Side-chain substitutions in a nanobody against a Methylophilus DUF1905 domain-containing protein

Target, the DUF1905 protein: MDGLSYSFNDVIKLWVGSKSTWHYVSLPLAMSDEIHTLSQYHQTKRRGWGAVKVDVAVQGQQWQTSIFPAFEDGRYALFLKADIRKQLGIAAGSEIAVTLTLLW

Starting binder, a nanobody: EVQLVESGGGVVQPGRSLRLSCAASGFIFRDKAMHWVRQAPGKGLEWIGNIFTNGNTNYNPSLKSLVTISRDDSTNTLYLQMNSLRAEDTAIYYCAKLNMIDIIVRGDFSADYWGKGTLVTVSS

Folding the sequences together gives this model.
């Protein structure tokens, strides 16, 4: 299952919590449904909340993280940590092109 | 006004099955992903799984072959089927509407609504 890749564009949004602010993009619904279906065959380890490990590529930089099915309809969110945002020069309101590679 | 009322708990022998129900009122049930969470004596909260508005489910990997979550939007009812019960499954079982983004970012349970809980005791 290595090498299954998905690409999408989204505008970075803010989720404002009680203690901090989170930057995220969301995966399209159809892509999220496919990833959910595949995760049911390959998820065997300690991944809470339905998390899926991914390799993320944006603007020529790559890193590993997890996506989470954070929304009511099962769409996944990709959170963008501060060090990555600084490295890429991106912020809330930036539109980014994201490529995810599933890491089962 | 918002109410989540679990039922179906009780004393059950190891190896048996049990189905819990959660009756929901005071909100638009069909628009919400719903969760089951449990708390064993002396332990913290443990997420069991959830069901999204489209019926897709996710489960705690440690429980995935033992539980099934379903929903009936026409009766505003959430269900938890538990099979092959063990003594370690003794716990209070809650249905909940969790705040997933808050949980993921904070690393602690956060719910918009918690149920009252139902006790399941697995007696060997």
């Amino acid at each position: 299952m290595d090498g299954l890749s998905y690409s999408f564009n989204d505008v970075i949004k803010l989720w404002v919590g009680s203690k901090s602010t989170w930057h995220y993009v969301s995966l399209p619904l159809a892509m999220s449904d496919e990833i959910h279906t595949l995760s049911q065959y390959h998820q065997t380890k300690r991944r809470g909340w339905g998390a899926v490990k991914v390799d993320v590529a944006v603007q020529g930089q790559q890193w590993q993280t997890s996506i989470f099915p954070a929304f009511e309809d099962g769409r996944y969110a990709l959170f963008l940590k501060a060090d990555i945002r600084k490295q890429l020069g991106i912020a809330a309101g930036s539109e980014i092109a994201v490529t995810l590679t599933l890491l089962w | 006004e918002v109410q989540l009322v679990e039922s179906g708990g009780g004393v059950v022998q190891p190896g048996r099955s049990l189905r819990l129900s959660c009756a929901a009122s005071g909100f638009i049930f069909r628009d919400k992903a719903m969760h089951w969470v449990r708390q064993a004596p002396g332990k913290g909260l443990e997420w069991i799984g959830n069901i999204f508005t489209n019926g897709n489910t996710n489960y705690n990997p440690s429980l995935k072959s033992l539980v099934t979550i379903s929903r009936d939007d026409s009766t505003n009812t959430l269900y938890l089927q538990m099979n092959s019960l063990r003594a370690e499954d003794t716990a209070i079982y809650y249905c909940a509407k969790l705040n997933m983004i808050d949980i993921i970012v904070r690393g602690d349970f956060s719910a918009d609504y918690w149920g009252k809980g139902t006790l399941v005791t697995v007696s060997s």

The target site includes aromatic strand residues (Trp15, Trp22, Tyr24, Phe68, Phe79), a helical face (Asp33, His36, Gln40) and loops bearing Ser18, Trp49 and Ala70 to Gly74. Numbering is sequential along each chain and follows no antibody scheme. All structures and binding outcomes here are computed, not measured. Each step alters the reference, meaning the best design so far, and is compared with it.

1. Problem: Does Thr53Tyr + Asn56Gln + Met100Ile + Ile104Trp improve predicted binding over the starting design? Solution: No, it declines sharply. In the reference, binder Thr53 and Asn56 in CDR2 meet target Glu72 and His36, while binder Met100 and Ile104 in CDR3 lie against target Trp49, Phe68, Ala70 and Phe79. The variant cannot be placed reliably. The bulky new rings may crowd the interface, but no single substitution can be blamed.

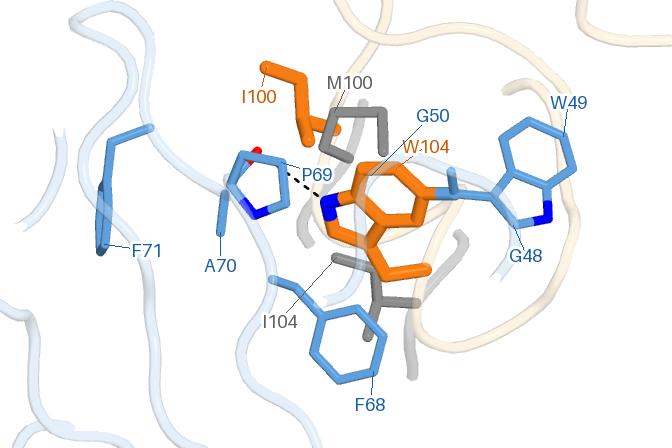
Ile104Trp and Met100Ile near target Trp49, Phe68 and Ala70, with old side chains gray, new ones orange and target residues blue. Each close-up shows one of several predicted models, with close polar atoms joined by dashes; some don't hold up in repeat predictions, and the text doesn't count them.

2. Problem: Estimate whether Lys32Pro improves, impairs or maintains binding. Solution: It likely impairs binding severely. Binder Lys32 in CDR1 only grazes target Glu72, yet the variant has no dependable bound arrangement. Proline restricts the backbone and may disturb neighbouring binder Ala33, whose backbone hydrogen-bonds to that glutamate.

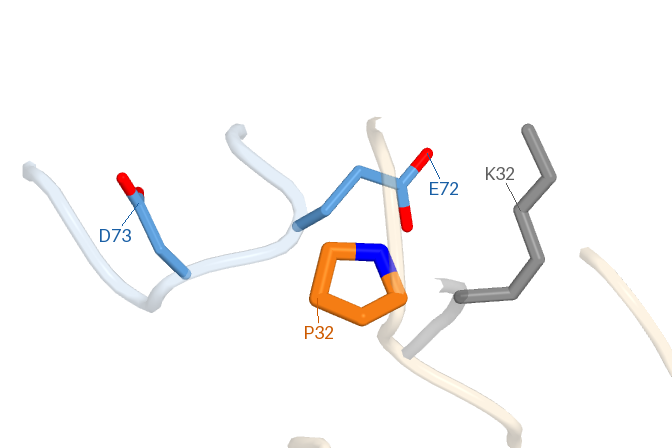
Lys32Pro, overlaid on the earlier design's pose, with target Glu72 and Asp73.

3. Problem: Would Phe52Leu hurt the binder's grip? Solution: Yes, predicted binding is far weaker. Binder Phe52 in CDR2 spreads across target Pro69, Asp73 and Gly74, of which leucine reaches only Gly74. Binder Met100 and Ile104 also lose target Ala70, although binder Asn54 gains a hydrogen bond to the target Asp73 backbone. This loop appears to need a broad, flat ring against it.

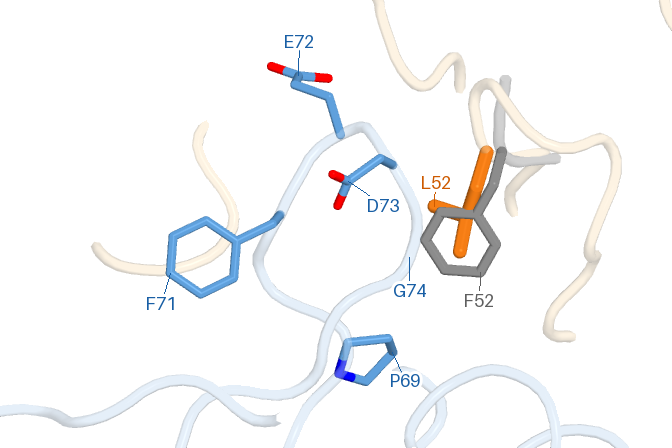
Phe52Leu beside target Pro69, Asp73 and Gly74.

4. Problem: Compared with the reference, does Asn56Gln + Asn58Tyr + Leu98Ala bind better? Solution: No, modelled binding falls steeply. Beforehand, binder Asn56 rests on target His36, binder Asn58 hydrogen-bonds to target Gln40, and binder Leu98 touches target Trp49. The variant's placement is too uncertain to show which change matters.

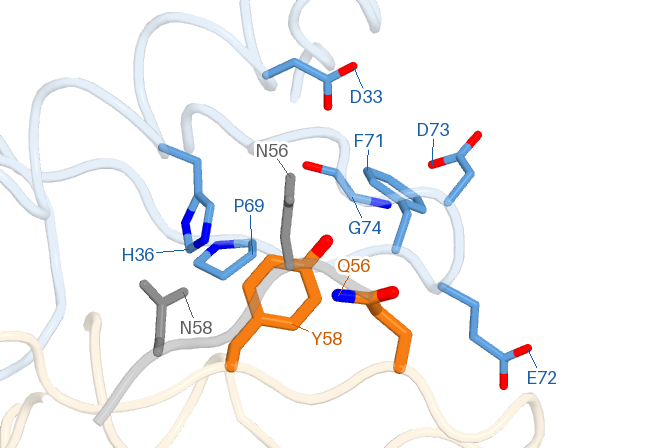
Asn58Tyr and Asn56Gln with target Asp33, His36 and Pro69.

5. Problem: Estimate the effect of Ile101Leu on binding. Solution: It likely maintains binding, and the reference stays. Both isomers contact target Trp15 and Phe79. Leucine trades target Phe71 for Ala70, while binder Val105 loses target Phe79. Similar size and hydrophobicity probably make this an even exchange.

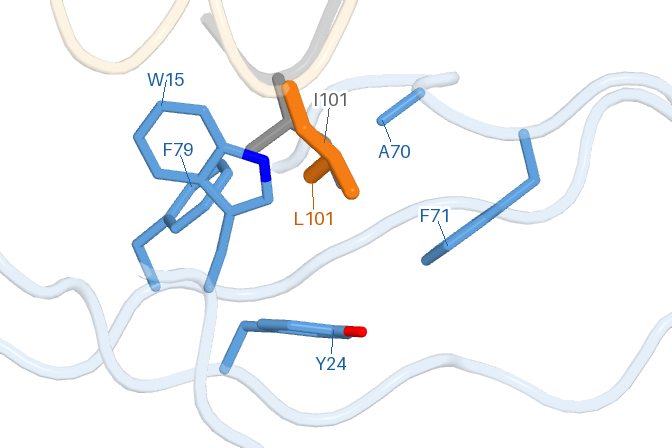
Ile101Leu among target Trp15, Ala70, Phe71 and Phe79.

6. Problem: Would Thr53Ser + Thr57Val + Phe109Leu loosen the binder's hold? Solution: Yes, it is predicted to weaken binding. Binder positions 53 and 57 keep their backbone hydrogen bonds to target Glu72 and His36. However, Leu109 lacks the phenylalanine's contact with target Trp49, and binder Leu98 loses that ring too. Uncovering the tryptophan is a plausible cause, though it is not tested alone.

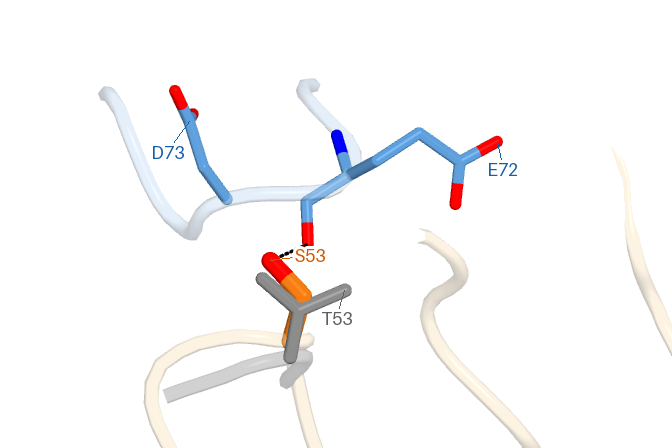
Thr53Ser next to target Glu72 and Asp73.

7. Problem: Does the Asp102Glu version have improved binding? Solution: Yes, predicted binding improves, and this becomes the reference. Binder residue 102 in CDR3 lies against target Trp15 both before and after. Glutamate keeps the charge and adds a methylene, which might allow a more comfortable fit, but the contacts do not explain the gain.

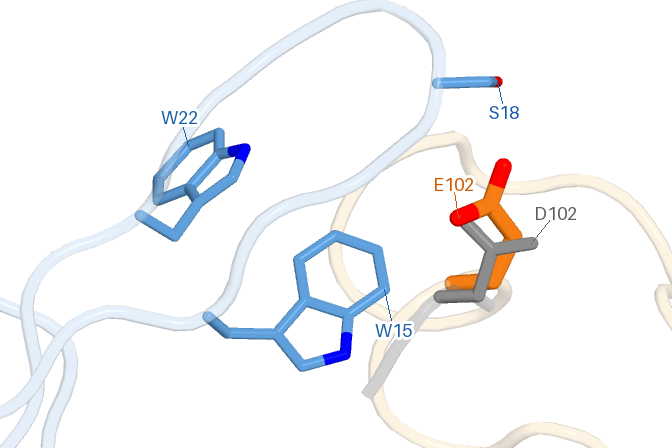
Asp102Glu with target Trp15, Ser18 and Trp22.

8. Problem: Estimate whether Asp31Val + Asn54Tyr + Leu98Ile + Ile101Tyr improves, impairs or maintains binding. Solution: It likely impairs binding greatly. Binder position 31 stays marginal, Tyr54 exchanges a hydrogen bond to target Asp33 for contact with target Asp73, and Ile98 lets go of target Trp49. Binder Tyr101 hydrogen-bonds to the target Trp15 backbone and reaches target Gly17 and Trp22, but leaves Phe79. Binder Thr53, Met100 and Glu102 also lose contacts, suggesting a widespread disturbance.

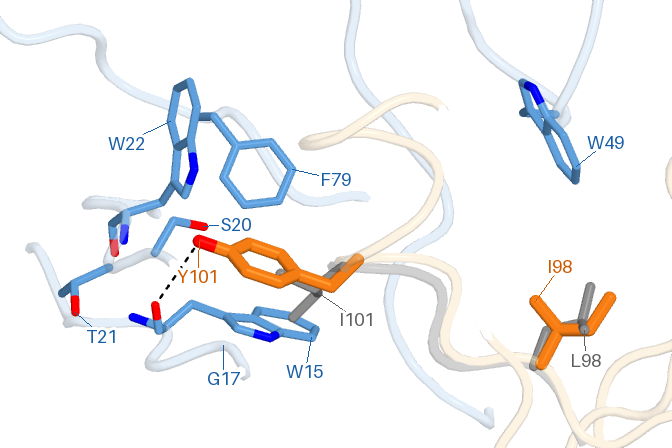
Ile101Tyr and Leu98Ile with target Trp15, Trp22, Trp49 and Phe79.

9. Problem: Would Asp31Arg + Phe52Gln + Thr53His hurt the grip? Solution: Yes, a large loss is predicted. Binder Gln52 only skims the target stretch from Pro69 to Gly74 that phenylalanine covers. Binder His53 keeps target Glu72 and adds Asp73, and Arg31 remains peripheral. Among other losses, binder Asn58 gives up its bond to target Gln40. Step 3 makes the missing ring the leading suspect.

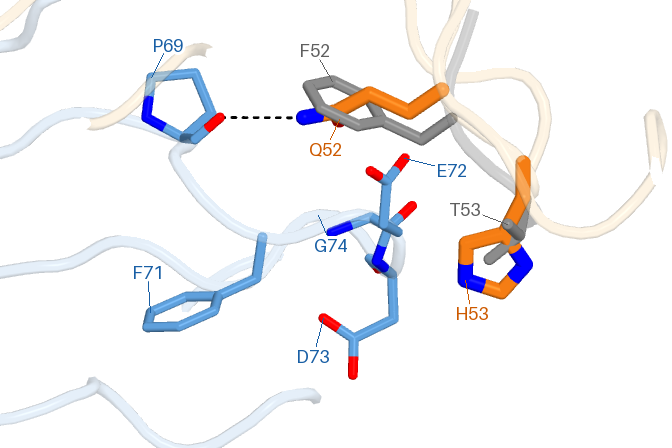
Phe52Gln and Thr53His against target Pro69, Glu72, Asp73 and Gly74.

10. Problem: Does Asn58Val bind better than the reference? Solution: No, predicted binding is on a par, and the reference stays. Binder Asn58 hydrogen-bonds to target His36 and Gln40 and touches Gly50, whereas valine keeps only the glycine contact. Those bonds may bring little net benefit, since water can satisfy the same polar groups.

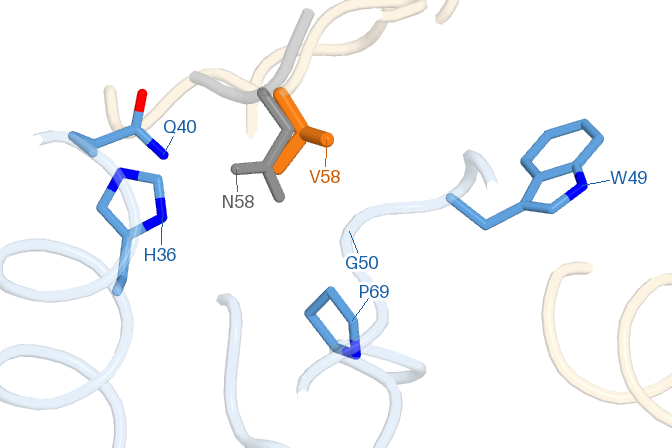
Asn58Val near target His36, Gln40 and Gly50.

11. Problem: Estimate how Asp31His + Asn54Arg + Ile104Leu affects binding. Solution: It likely impairs binding. Binder Arg54 turns a hydrogen bond with target Asp33 into a salt bridge and reaches target Leu29, while His31 stays at the margin. Binder Leu104 keeps target Phe68 but swaps Phe79 for Trp49, and binder Asn58 loses its bond to target His36. The cause is unresolved, but a new salt bridge evidently does not guarantee a better design.

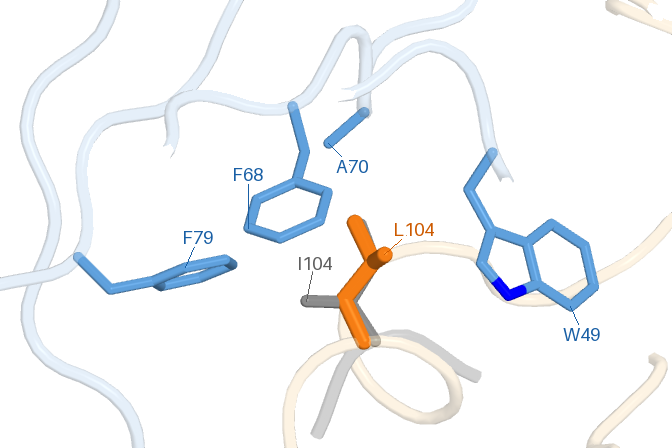
Ile104Leu among target Trp49, Phe68, Ala70 and Phe79.

12. Problem: Would Asn58Val + Ile101Met + Arg106Asn weaken the hold on the target? Solution: No, it is predicted to strengthen it, and all three are carried forward. Binder Met101 retains target Trp15 and Phe79 and adds Tyr24 and Ala70, plausibly because its flexible, unbranched chain fits between the rings. Binder Asn106 touches target Lys19, where arginine has no lasting partner, and binder Glu102 now meets target Gly17 and Ser18, hydrogen-bonding to the serine backbone. Binder Val58 gives up the bonds to the target helix. Since that substitution alone is neutral, the CDR3 pair probably supplies the gain.

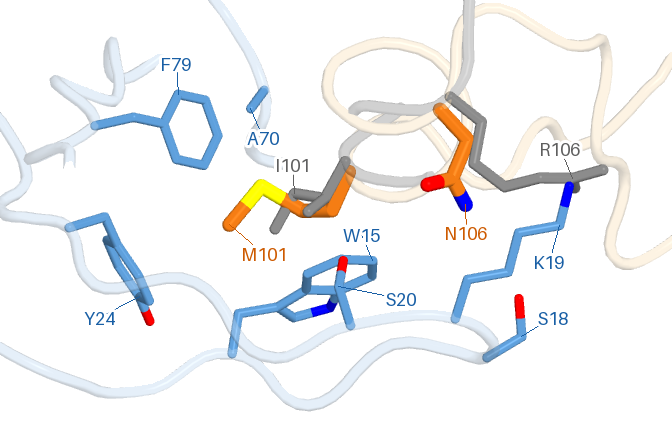
Ile101Met and Arg106Asn with target Trp15, Lys19, Tyr24 and Phe79.

13. Problem: Does Asp31Lys improve on this reference? Solution: No, computed binding is about equal, and the substitution is not kept. Either side chain merely brushes target Glu72, probably too loosely for the charge reversal to matter.

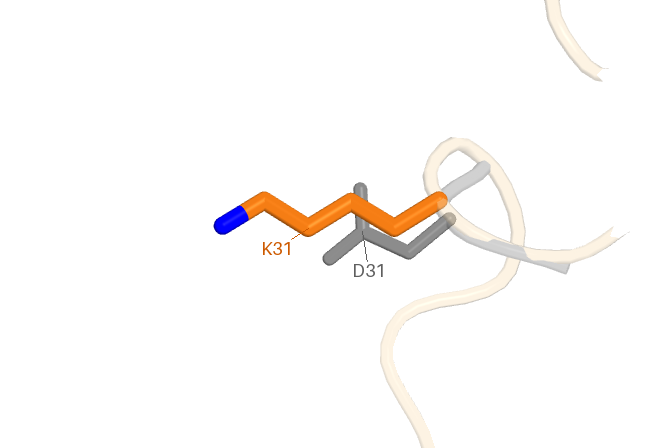
Asp31Lys, with no target residue near enough to draw.

14. Problem: Estimate whether Ile103Met improves, impairs or maintains binding. Solution: It likely maintains binding, leaving the reference unchanged. Methionine rests on target Trp49 as isoleucine does, while binder Leu98 and Phe109 lose that ring. The longer chain may make up for their absence.

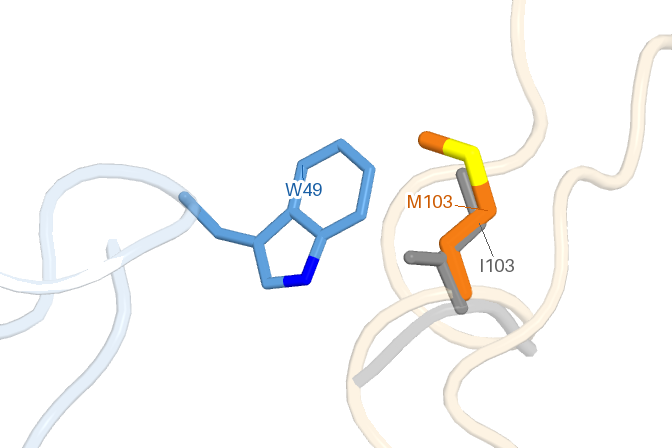
Ile103Met beside target Trp49.

15. Problem: Would Arg30Ser + Met100Leu + Ile103Met + Val105Leu hurt the grip? Solution: No, predicted binding improves, making this the reference. Binder Leu100 keeps target Ala70 and moves from Trp49 to Phe71 and Glu72. Binder Leu105 brings more hydrophobic bulk to the same target Trp15, Trp22 and Phe79 that valine meets. Binder Met103 stays on target Trp49, and position 30 remains out of contact. Among other shifts, binder Phe52 gains target Phe71, and binder Asn54 moves its hydrogen bond from target Asp33 to the Asp73 backbone. Closer packing by the leucines is a reasonable inference, though neither is tested alone.

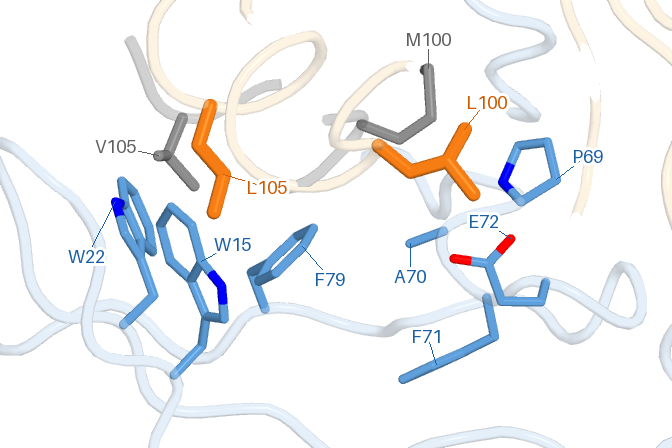
Val105Leu and Met100Leu with target Trp15, Trp22, Ala70, Phe71 and Phe79.

16. Problem: Is binding improved in the Asp31Arg + Thr53Phe + Lys97Asn version? Solution: No, it is predicted to decline. Binder Lys97 forms a salt bridge with target Glu72, which the short, neutral asparagine cannot replace. Binder Phe53 keeps the backbone pairing with that glutamate, but Arg31 hardly reaches it and Leu100 loses it. Binder Phe109 also leaves target Trp49. The lost charge pair is a likely contributor, though not an isolated one.

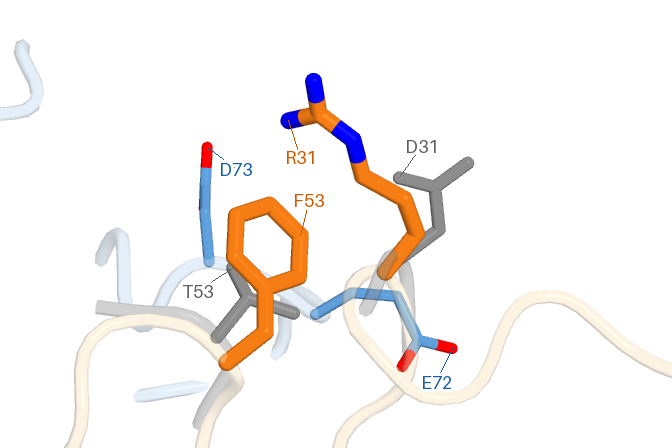
Thr53Phe and Asp31Arg near target Glu72 and Asp73.

17. Problem: Estimate what Asp31Lys does to binding in the present reference. Solution: It likely maintains binding and is not adopted. As in step 13, both residues sit at the fringe of target Glu72, so lysine apparently finds no useful charge pairing.

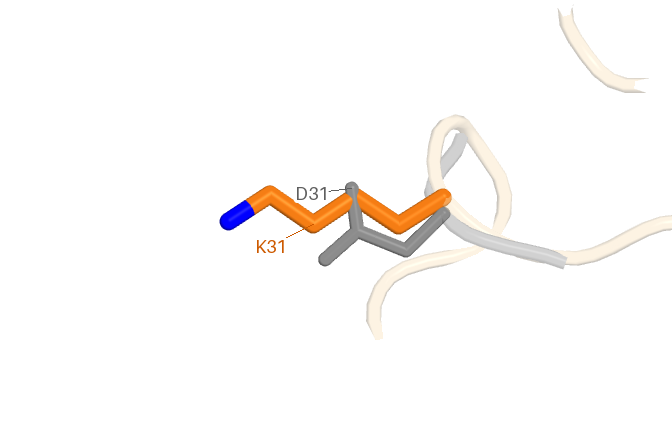
Asp31Lys, shown without target residues because none lies close enough.

The best design overall comes from step 15: EVQLVESGGGVVQPGRSLRLSCAASGFIFSDKAMHWVRQAPGKGLEWIGNIFTNGNTVYNPSLKSLVTISRDDSTNTLYLQMNSLRAEDTAIYYCAKLNLMEMILNGDFSADYWGKGTLVTVSS

It carries Arg30Ser + Asn58Val + Met100Leu + Ile101Met + Asp102Glu + Ile103Met + Val105Leu + Arg106Asn. Its interface is modelled with confidence, and its predicted binding is far better than that of the starting design.

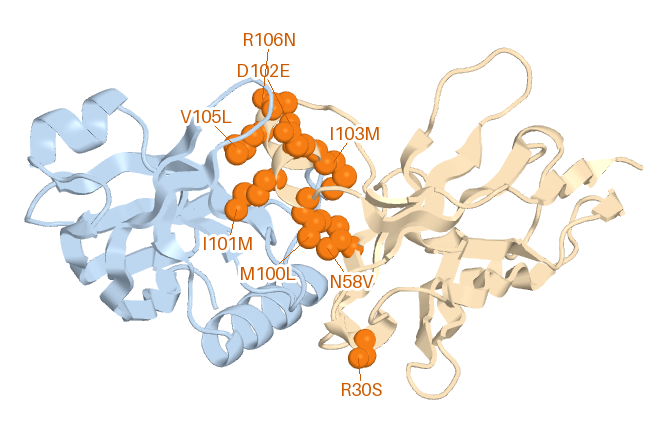
The whole final complex, with the target pale blue, the binder pale orange and side chains that differ from the start as orange spheres.

Against this target, the predictions favor a CDR3 that covers the aromatic surface with aliphatic side chains and methionines. Binder Met101 and Leu105 serve the patch around target Trp15 and Phe79, while binder Leu100 and Ile104 cover target Phe68, Ala70 and Phe71. Binder Trp47, Met103 and Phe109 help enclose target Trp49. At the polar edge, glutamate is preferred to aspartate at binder position 102, and in the best design it and Asn106 hydrogen-bond to target Ser18 and Ser20, respectively.

Around target Glu72, the predictions favor phenylalanine at binder position 52, backbone hydrogen bonds from Ala33 and Thr53, and probably the positive charge of Lys97. Binder position 31 tolerates lysine, and position 58 tolerates valine. The predictions most clearly disfavor proline at 32 and loss of the ring at 52. With less certainty, because the evidence comes from combined substitutions, they also discourage large aromatic replacements at binder positions 53, 54, 58, 101 and 104.